# Shaping a minibinder for a TlpA family disulfide reductase

The target is a bacterial TlpA family protein disulfide reductase.

Target sequence: MSRPAAALGLSVLLLACTQQPLATSGELAPAFELERLRGGHVALADLRGKTVLLDFWATWCPPCVIEIPELNALYETERPAGLELLAISVDEGEPEELARWAEEHGIRYPVLLGTTDLAREYGAYQFPFHVLISPDGHVLERLTPGFHDREELRELLERHRKG

Starting binder sequence: VFFPFLSEEKFIIFFQSMYNFYKYLLKKLKKAKNPKHPSPHDKEPKKKKYLKKLKKALKYFLKYLLKFIKYFIIYYLKKR

The two are predicted to dock like this:
Amino acid sequence: MSRPAAALGLSVLLLACTQQPLATSGELAPAFELERLRGGHVALADLRGKTVLLDFWATWCPPCVIEIPELNALYETERPAGLELLAISVDEGEPEELARWAEEHGIRYPVLLGTTDLAREYGAYQFPFHVLISPDGHVLERLTPGFHDREELRELLERHRKG
Amino acid sequence: VFFPFLSEEKFIIFFQSMYNFYKYLLKKLKKAKNPKHPSPHDKEPKKKKYLKKLKKALKYFLKYLLKFIKYFIIYYLKKR
């Protein structure tokens, strides 16, 4: 008669010993190909080799609008260091109206035309919502939902800059 | 421009996002007034600038809340 209790106990110990402390989920980021405001398309798969920061937002989201200057400042300092910042709007309506709105509000980073369905695939149920994606296309971190200032966003990037 | 055309789903996102922002502002304001756990913003002149930033954000939040109430009242009255 075998000793299944001893084998079971050893398996539990091996599982516990093989678990790593993880700071991130490490899952493959949901794929997308989205129209960019003012022309072109951006596919996540084409951004391999770059760190990508996603910002899910909308014009009808007041904390998202308050965050625009913080994202502008982050983009200006971090774009030369290899950051791809993509602001994925879930606004409905004509793209040209959103483009005019973005110009009027001084958005200097890329804006993509997304959907609430895509936002939900990333876990974005409250806006603004931020997802950091590794150069190999895996989710590094989802920030707590809501507004983050430029210092908080820079600290996110620093946590993952060298792995 | 935002309330009458929002789908139910987007309206829920809007309301939850506003509540979350309110909680964020309260948390930051509490930390700024109680230095038991000093933040990087507790340094002398940066604290005053940070408090002004928080008050500005709260004022913006209240303006949007009042705008929401006004549009809701107008919408309700027009339906009659």
């Amino acid at each position: 008669m075998s000793r299944p209790a001893a084998a079971l106990g050893l398996s539990v110990l091996l599982l516990a010993c093989t678990q790593q402390p993880l700071a991130t989920s490490g899952e493959l980021a949901p794929a997308f190909e989205l129209e960019r405001l003012r022309g072109g398309h951006v596919a996540l798969a084409d951004l391999r080799g770059k760190t990508v920061l996603l910002d899910f937002w909308a014009t009808w989201c007041p904390p998202c609008v308050i965050e625009i200057p913080e994202l502008n400042a982050l983009y200006e300092t971090e774009r030369p260091a290899g950051l791809e910042l993509l602001a994925i709007s879930v606004d409905e309506g004509e793209p040209e109206e959103l483009a005019r709105w973005a110009e009027e509000h001084g958005i200097r980073y890329p804006v993509l035309l997304g959907t609430t369905d895509l936002a939900r695939e990333y876990g974005a149920y409250q806006f603004p919502f931020h997802v950091l994606i590794s150069p190999d296309g895996h989710v590094l971190e989802r920030l707590t939902p809501g507004f983050h200032d430029r210092e908080e966003l820079r600290e996110l990037l620093e946590r993952h800059r060298k792995g | 421009v935002f309330f009458p055309f929002l789908s139910e789903e987007k309206f829920i996102i809007f309301f939850q996002s506003m509540y979350n922002f309110y909680k964020y502002l309260l948390k930051k304001l509490k930390k700024a007034k109680n230095p038991k756990h000093p933040s990087p913003h507790d340094k002398e002149p940066k604290k005053k600038k940070y408090l002004k930033k928080l008050k500005k954000a709260l004022k913006y939040f209240l303006k949007y809340l009042l705008k929401f109430i006004k549009y809701f009242i107008i919408y309700y009255l027009k339906k009659r």

All structures here are computed, and the effects on binding are predictions that no experiment has tested.

## The first helix and its neighbors

With L6→K and S17→D, is the binder predicted to attach better than before? Yes, far better, and this candidate becomes the running best.

In the binder's first helix, D17 keeps serine's hydrogen bond to the backbone of target F127 and also nestles against target C61 and P63. K6 gives up leucine's contact with target W60. Aspartate may fill its site more snugly, though the gain belongs to the pair of replacements.

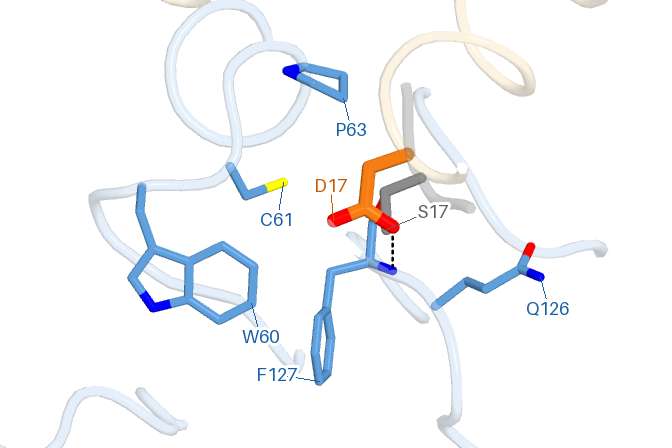
S17→D beside target W60, C61, P63 and F127, with the old side chain gray, the new one orange and target residues blue. Here and below, any dashes link polar atoms that lie close in one sampled model; only those that persist from model to model count as bonds in the text.

Does the P4→V, A57→N candidate bind more tightly than the running best? No, predicted binding is far weaker.

In the binder's opening loop, V4 loses proline's contact with target W60. In the second helix, A57 rests against target I66, whereas N57 only grazes I66 and F147, and the binder shifts position. A polar amide may be a poor match for that greasy patch.

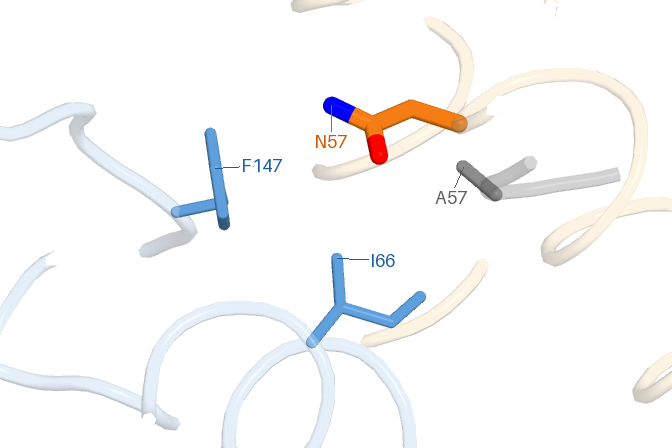
A57→N near target I66 and F147, with the old binder overlaid on the new pose.

What is the expected affinity change for F2→T with Y24→E? A decrease.

The binder's loop residue F2 lies across target T59, E92, G93 and their neighbors, while threonine just brushes target E97. On the first helix, Y24 leans on target F147 and hydrogen bonds to D149 and E152. Glutamate holds none of these contacts, plausibly because it lacks the ring and brings negative charge to an acidic patch.

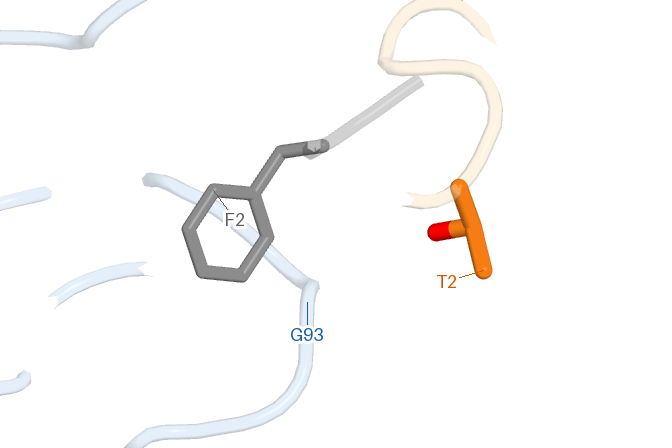
F2→T near target G93, with the old binder overlaid on the new pose.

If Q16→N and A57→F were the only differences from the running best, would binding stay the same? No, it is predicted to decrease.

The shorter N16 still meets target Q126. F57, despite its size, makes less contact with target I66 than alanine does, and binder D17 loses touch with target C61. The ring may be too bulky to let the helices settle.

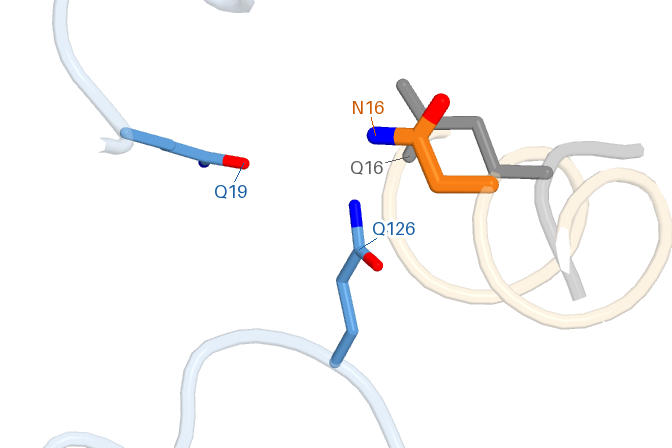
Q16→N near target Q19 and Q126, with the old binder overlaid on the new pose.

Is binding preserved with F14→S and N20→H? No, it is predicted to fall sharply.

In the running best, F14 covers target P62 and N20 hydrogen bonds to target Q126. Serine removes a hydrophobic ring from the first helix, and histidine changes the hydrogen-bonding geometry. Either could matter, but this candidate cannot be placed reliably on the target, so its contacts are unknown.

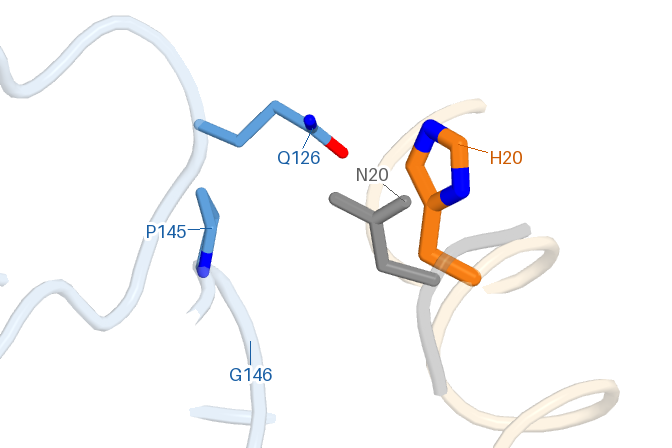
N20→H with target Q126, P145 and G146.

## Around target C61 and F127

After F2→K and D17→N, does the modeled binder attach better? No, it attaches far less well.

Lysine replaces the loop's aromatic ring, and asparagine removes the charge lying against target C61, P63 and F127. No convincing bound arrangement emerges, and the two effects cannot be separated.

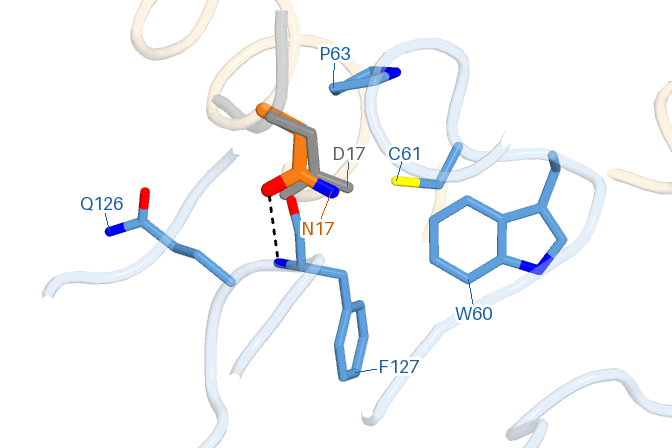
D17→N among target W60, C61, P63 and F127.

Does the candidate with P4→Y and D17→I bind more tightly than the running best? No, computed binding is far weaker.

Its placement is too uncertain to supply contacts. Isoleucine's side chain cannot make aspartate's hydrogen bond to the backbone of target F127, while tyrosine replaces a compact, rigid proline beside target W60. Both are plausible costs.

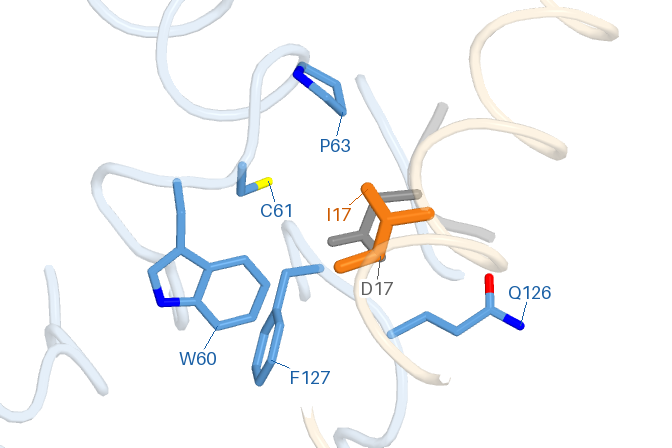
D17→I among target W60, C61, P63 and F127.

What affinity change is expected from D17→N with K56→R? A large decrease.

Binder K56 lies along target I66 in the running best, and arginine keeps its charge with a broader tip. Again there is no dependable model of the complex. Suspicion falls on losing D17, common to these last three candidates, though none changes it alone.

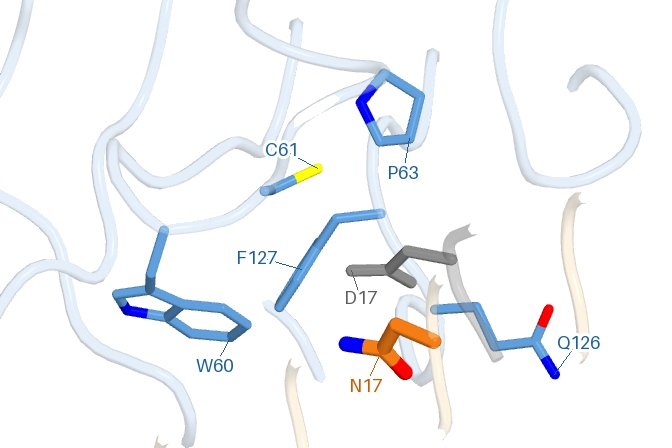
D17→N with target C61, P63, Q126 and F127.

## The edges and the second helix

If only K28→I and K56→S changed, would binding hold steady? No, the prediction is a steep drop.

Binder K28, on the first helix, forms a salt bridge with target E152 that isoleucine cannot make. Serine lacks the long stem that K56 rests on target I66. These losses could explain the drop, but the new placement is too doubtful to check.

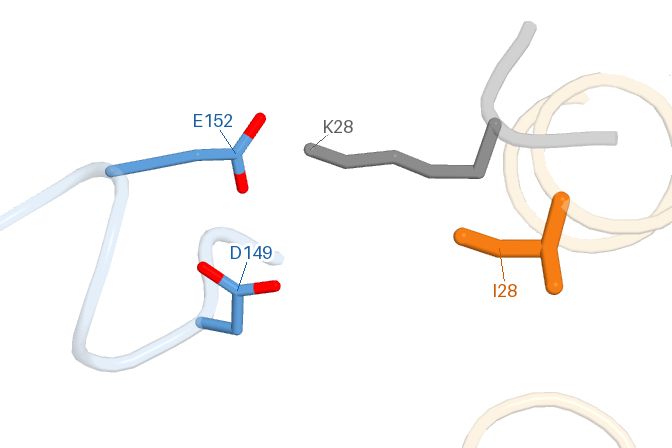
K28→I with target D149 and E152.

Is predicted binding preserved with F2→Y and Y60→F? Yes, essentially, and the running best stays in place.

Y2 retains only target G93 from the loop's broad contact patch. On the second helix, F60 still sits against target P62 and V65 but loses the hydrogen bond to H105. Neither that bond nor the full loop patch seems essential.

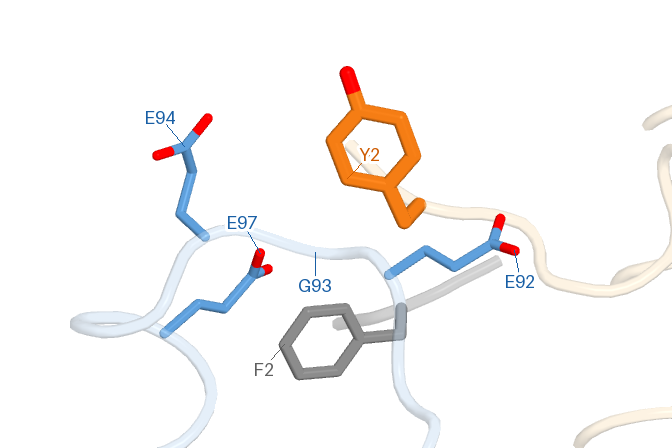
F2→Y near target E92, G93, E94 and E97, with the old binder overlaid on the new pose.

With S7→E and Y64→Q, is the binder expected to attach better? Yes, and both replacements carry forward in the new running best.

Position 7, on the first helix, has no lasting target contact before or after. On the second helix, Q64 stays against target W60 but gives up tyrosine's hydrogen bond to the T59 backbone. The salt bridge to target E92 passes from binder K10 to K6. These contacts do not readily explain the gain.

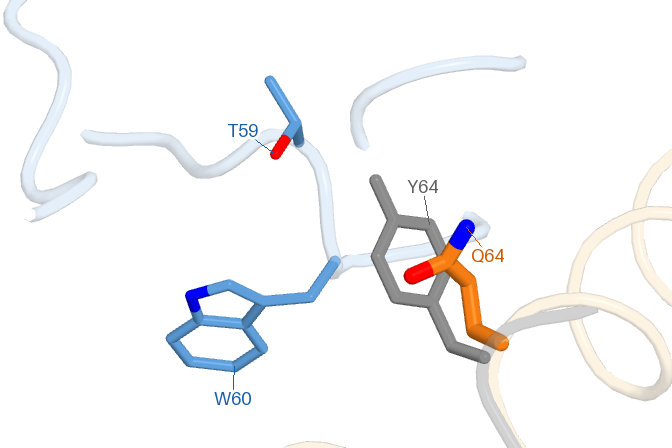
Y64→Q near target T59 and W60, with the old binder overlaid on the new pose.

Does the A57→G, Y60→L candidate bind more tightly than this running best? No, predicted binding is essentially unchanged, and neither replacement is kept.

Glycine only skims target P62 and I66. Leucine loses the hydrogen bonds Y60 now makes to target W101 and the T59 backbone, but covers target P62, V65 and I66. Hydrophobic coverage appears to be the main job of position 60.

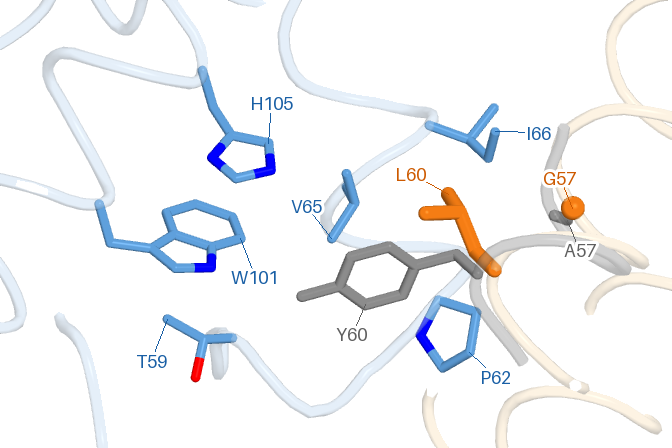
Y60→L and A57→G with target T59, P62, V65, I66 and W101.

## Across both helices

What is the expected affinity change for I12→A with D17→N? None to speak of, so the running best stands.

Neither residue at binder position 12 steadily touches the target. N17 reproduces aspartate's contacts with target C61, P63 and F127, including the backbone hydrogen bond. Negative charge at 17 therefore seems dispensable here. The earlier asparagine candidates may have suffered from their accompanying replacements, or from lacking E7 and Q64.

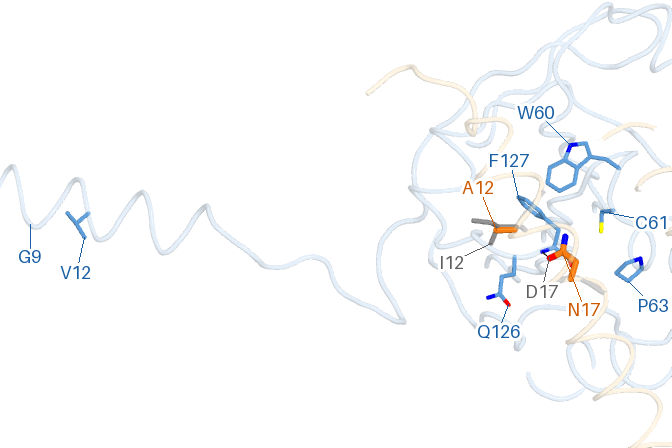
D17→N and I12→A with target residues including C61, P63 and F127.

If E9→M and I13→W were the only differences, would binding remain the same? No, it is predicted to weaken.

Methionine gives up binder E9's salt bridge to target R120. Tryptophan keeps isoleucine's contacts with target W60 and F127, reaches T116 and R120, and hydrogen bonds to the Y125 backbone. The lost charge pairing may outweigh those additions, or the large ring may fit awkwardly.

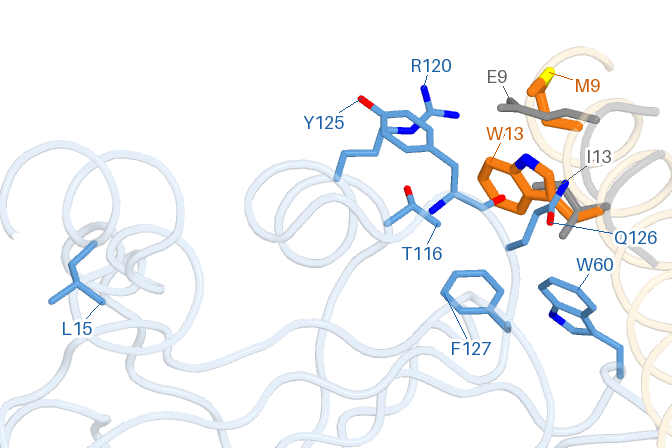
I13→W and E9→M with target W60, T116, R120, Y125 and F127.

Is modeled binding preserved with K56→R and A57→G? Yes, essentially, with no gain to carry forward.

R56 settles against target I66, which K56 now barely reaches, while glycine loosens position 57's contact with the same residue. The changes may offset each other, or both may matter little.

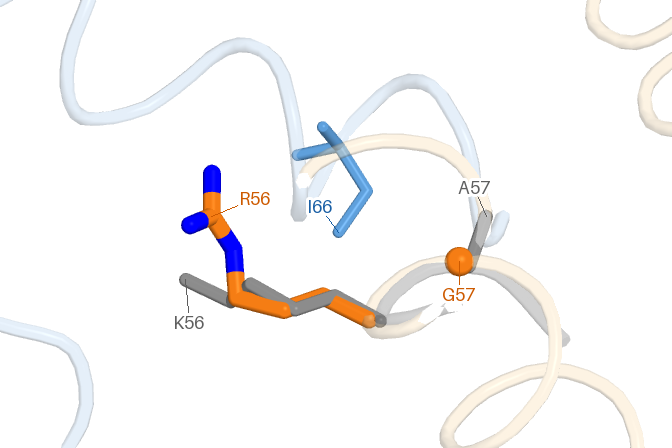
A57→G and K56→R beside target I66.

After K6→E and Y76→T, does the binder attach better? No, it is predicted to attach about as before, and the pair is left behind.

Binder position 76, on the second helix, has no steady target contact either way. E6 turns a salt bridge with target E92 into a meeting of like charges. The lack of a clear penalty suggests this pairing contributes little, perhaps because water screens it.

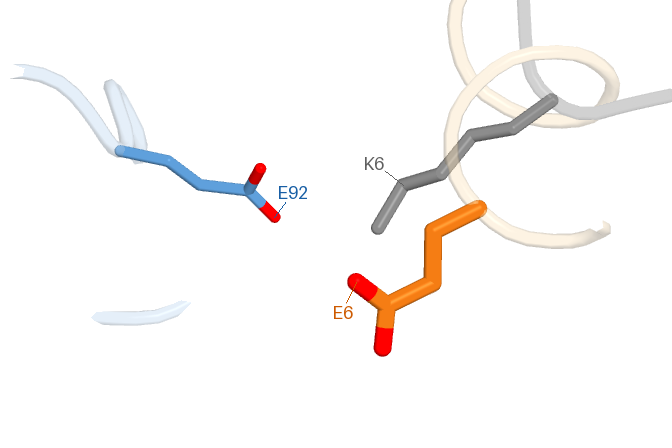
K6→E beside target E92.

Does the candidate with P4→T and K56→N bind more tightly than the running best? No, computed binding is essentially unchanged.

In this running best, loop residue P4 has no lasting target contact, and threonine adds none. N56, like lysine, only brushes target I66, so there seems to be little to lose at either position.

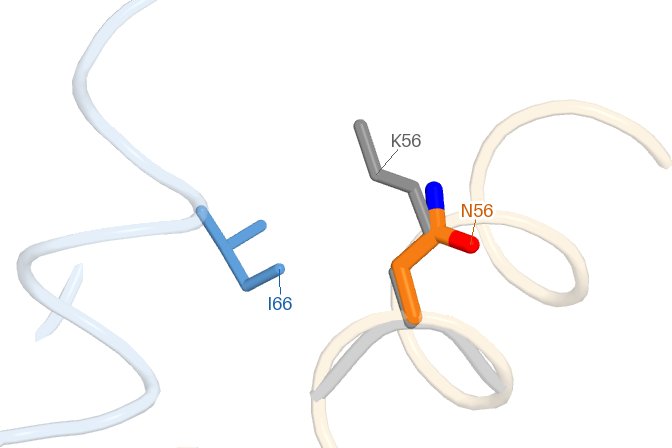
K56→N beside target I66.

## The whole interface

The best design overall carries L6→K, S7→E, S17→D and Y64→Q. It is predicted to bind far better than the start, with a confidently modeled interface.

Final sequence: VFFPFKEEEKFIIFFQDMYNFYKYLLKKLKKAKNPKHPSPHDKEPKKKKYLKKLKKALKYFLKQLLKFIKYFIIYYLKKR

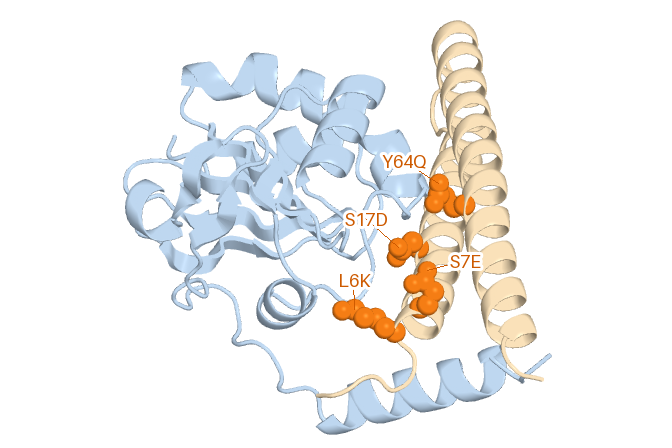
The final complex, with the target pale blue, the binder pale orange and side chains that differ from the start shown as orange spheres.

The predictions favor a compact polar residue at binder position 17 that fits against target C61 and P63 and hydrogen bonds to the F127 backbone. Aspartate has the best support, with asparagine tolerated in one setting. Around it, hydrophobic binder residues I13, F14, M18 and F21 cover target W60, P62, P63, I66, F127 and F147, although M18 and F21 are never varied.

The favored designs also keep binder Y24 against target F147, D149 and E152, binder Q16 and N20 against target Q126, and salt bridges from binder E9 and K28 to target R120 and E152, respectively. On the second helix, they have a small residue at 57 and a hydrophobic one at 60, and Q64 is favored together with E7. Positions 4, 6 and 56 look more forgiving in the final design.

Because the replacements come in pairs, the warnings are inferences. The predictions lean against bulk or an amide at 57, isoleucine at 17, tryptophan at 13, removing the rings at 14 and 24, and trading the charges at 9 and 28 for hydrophobic side chains.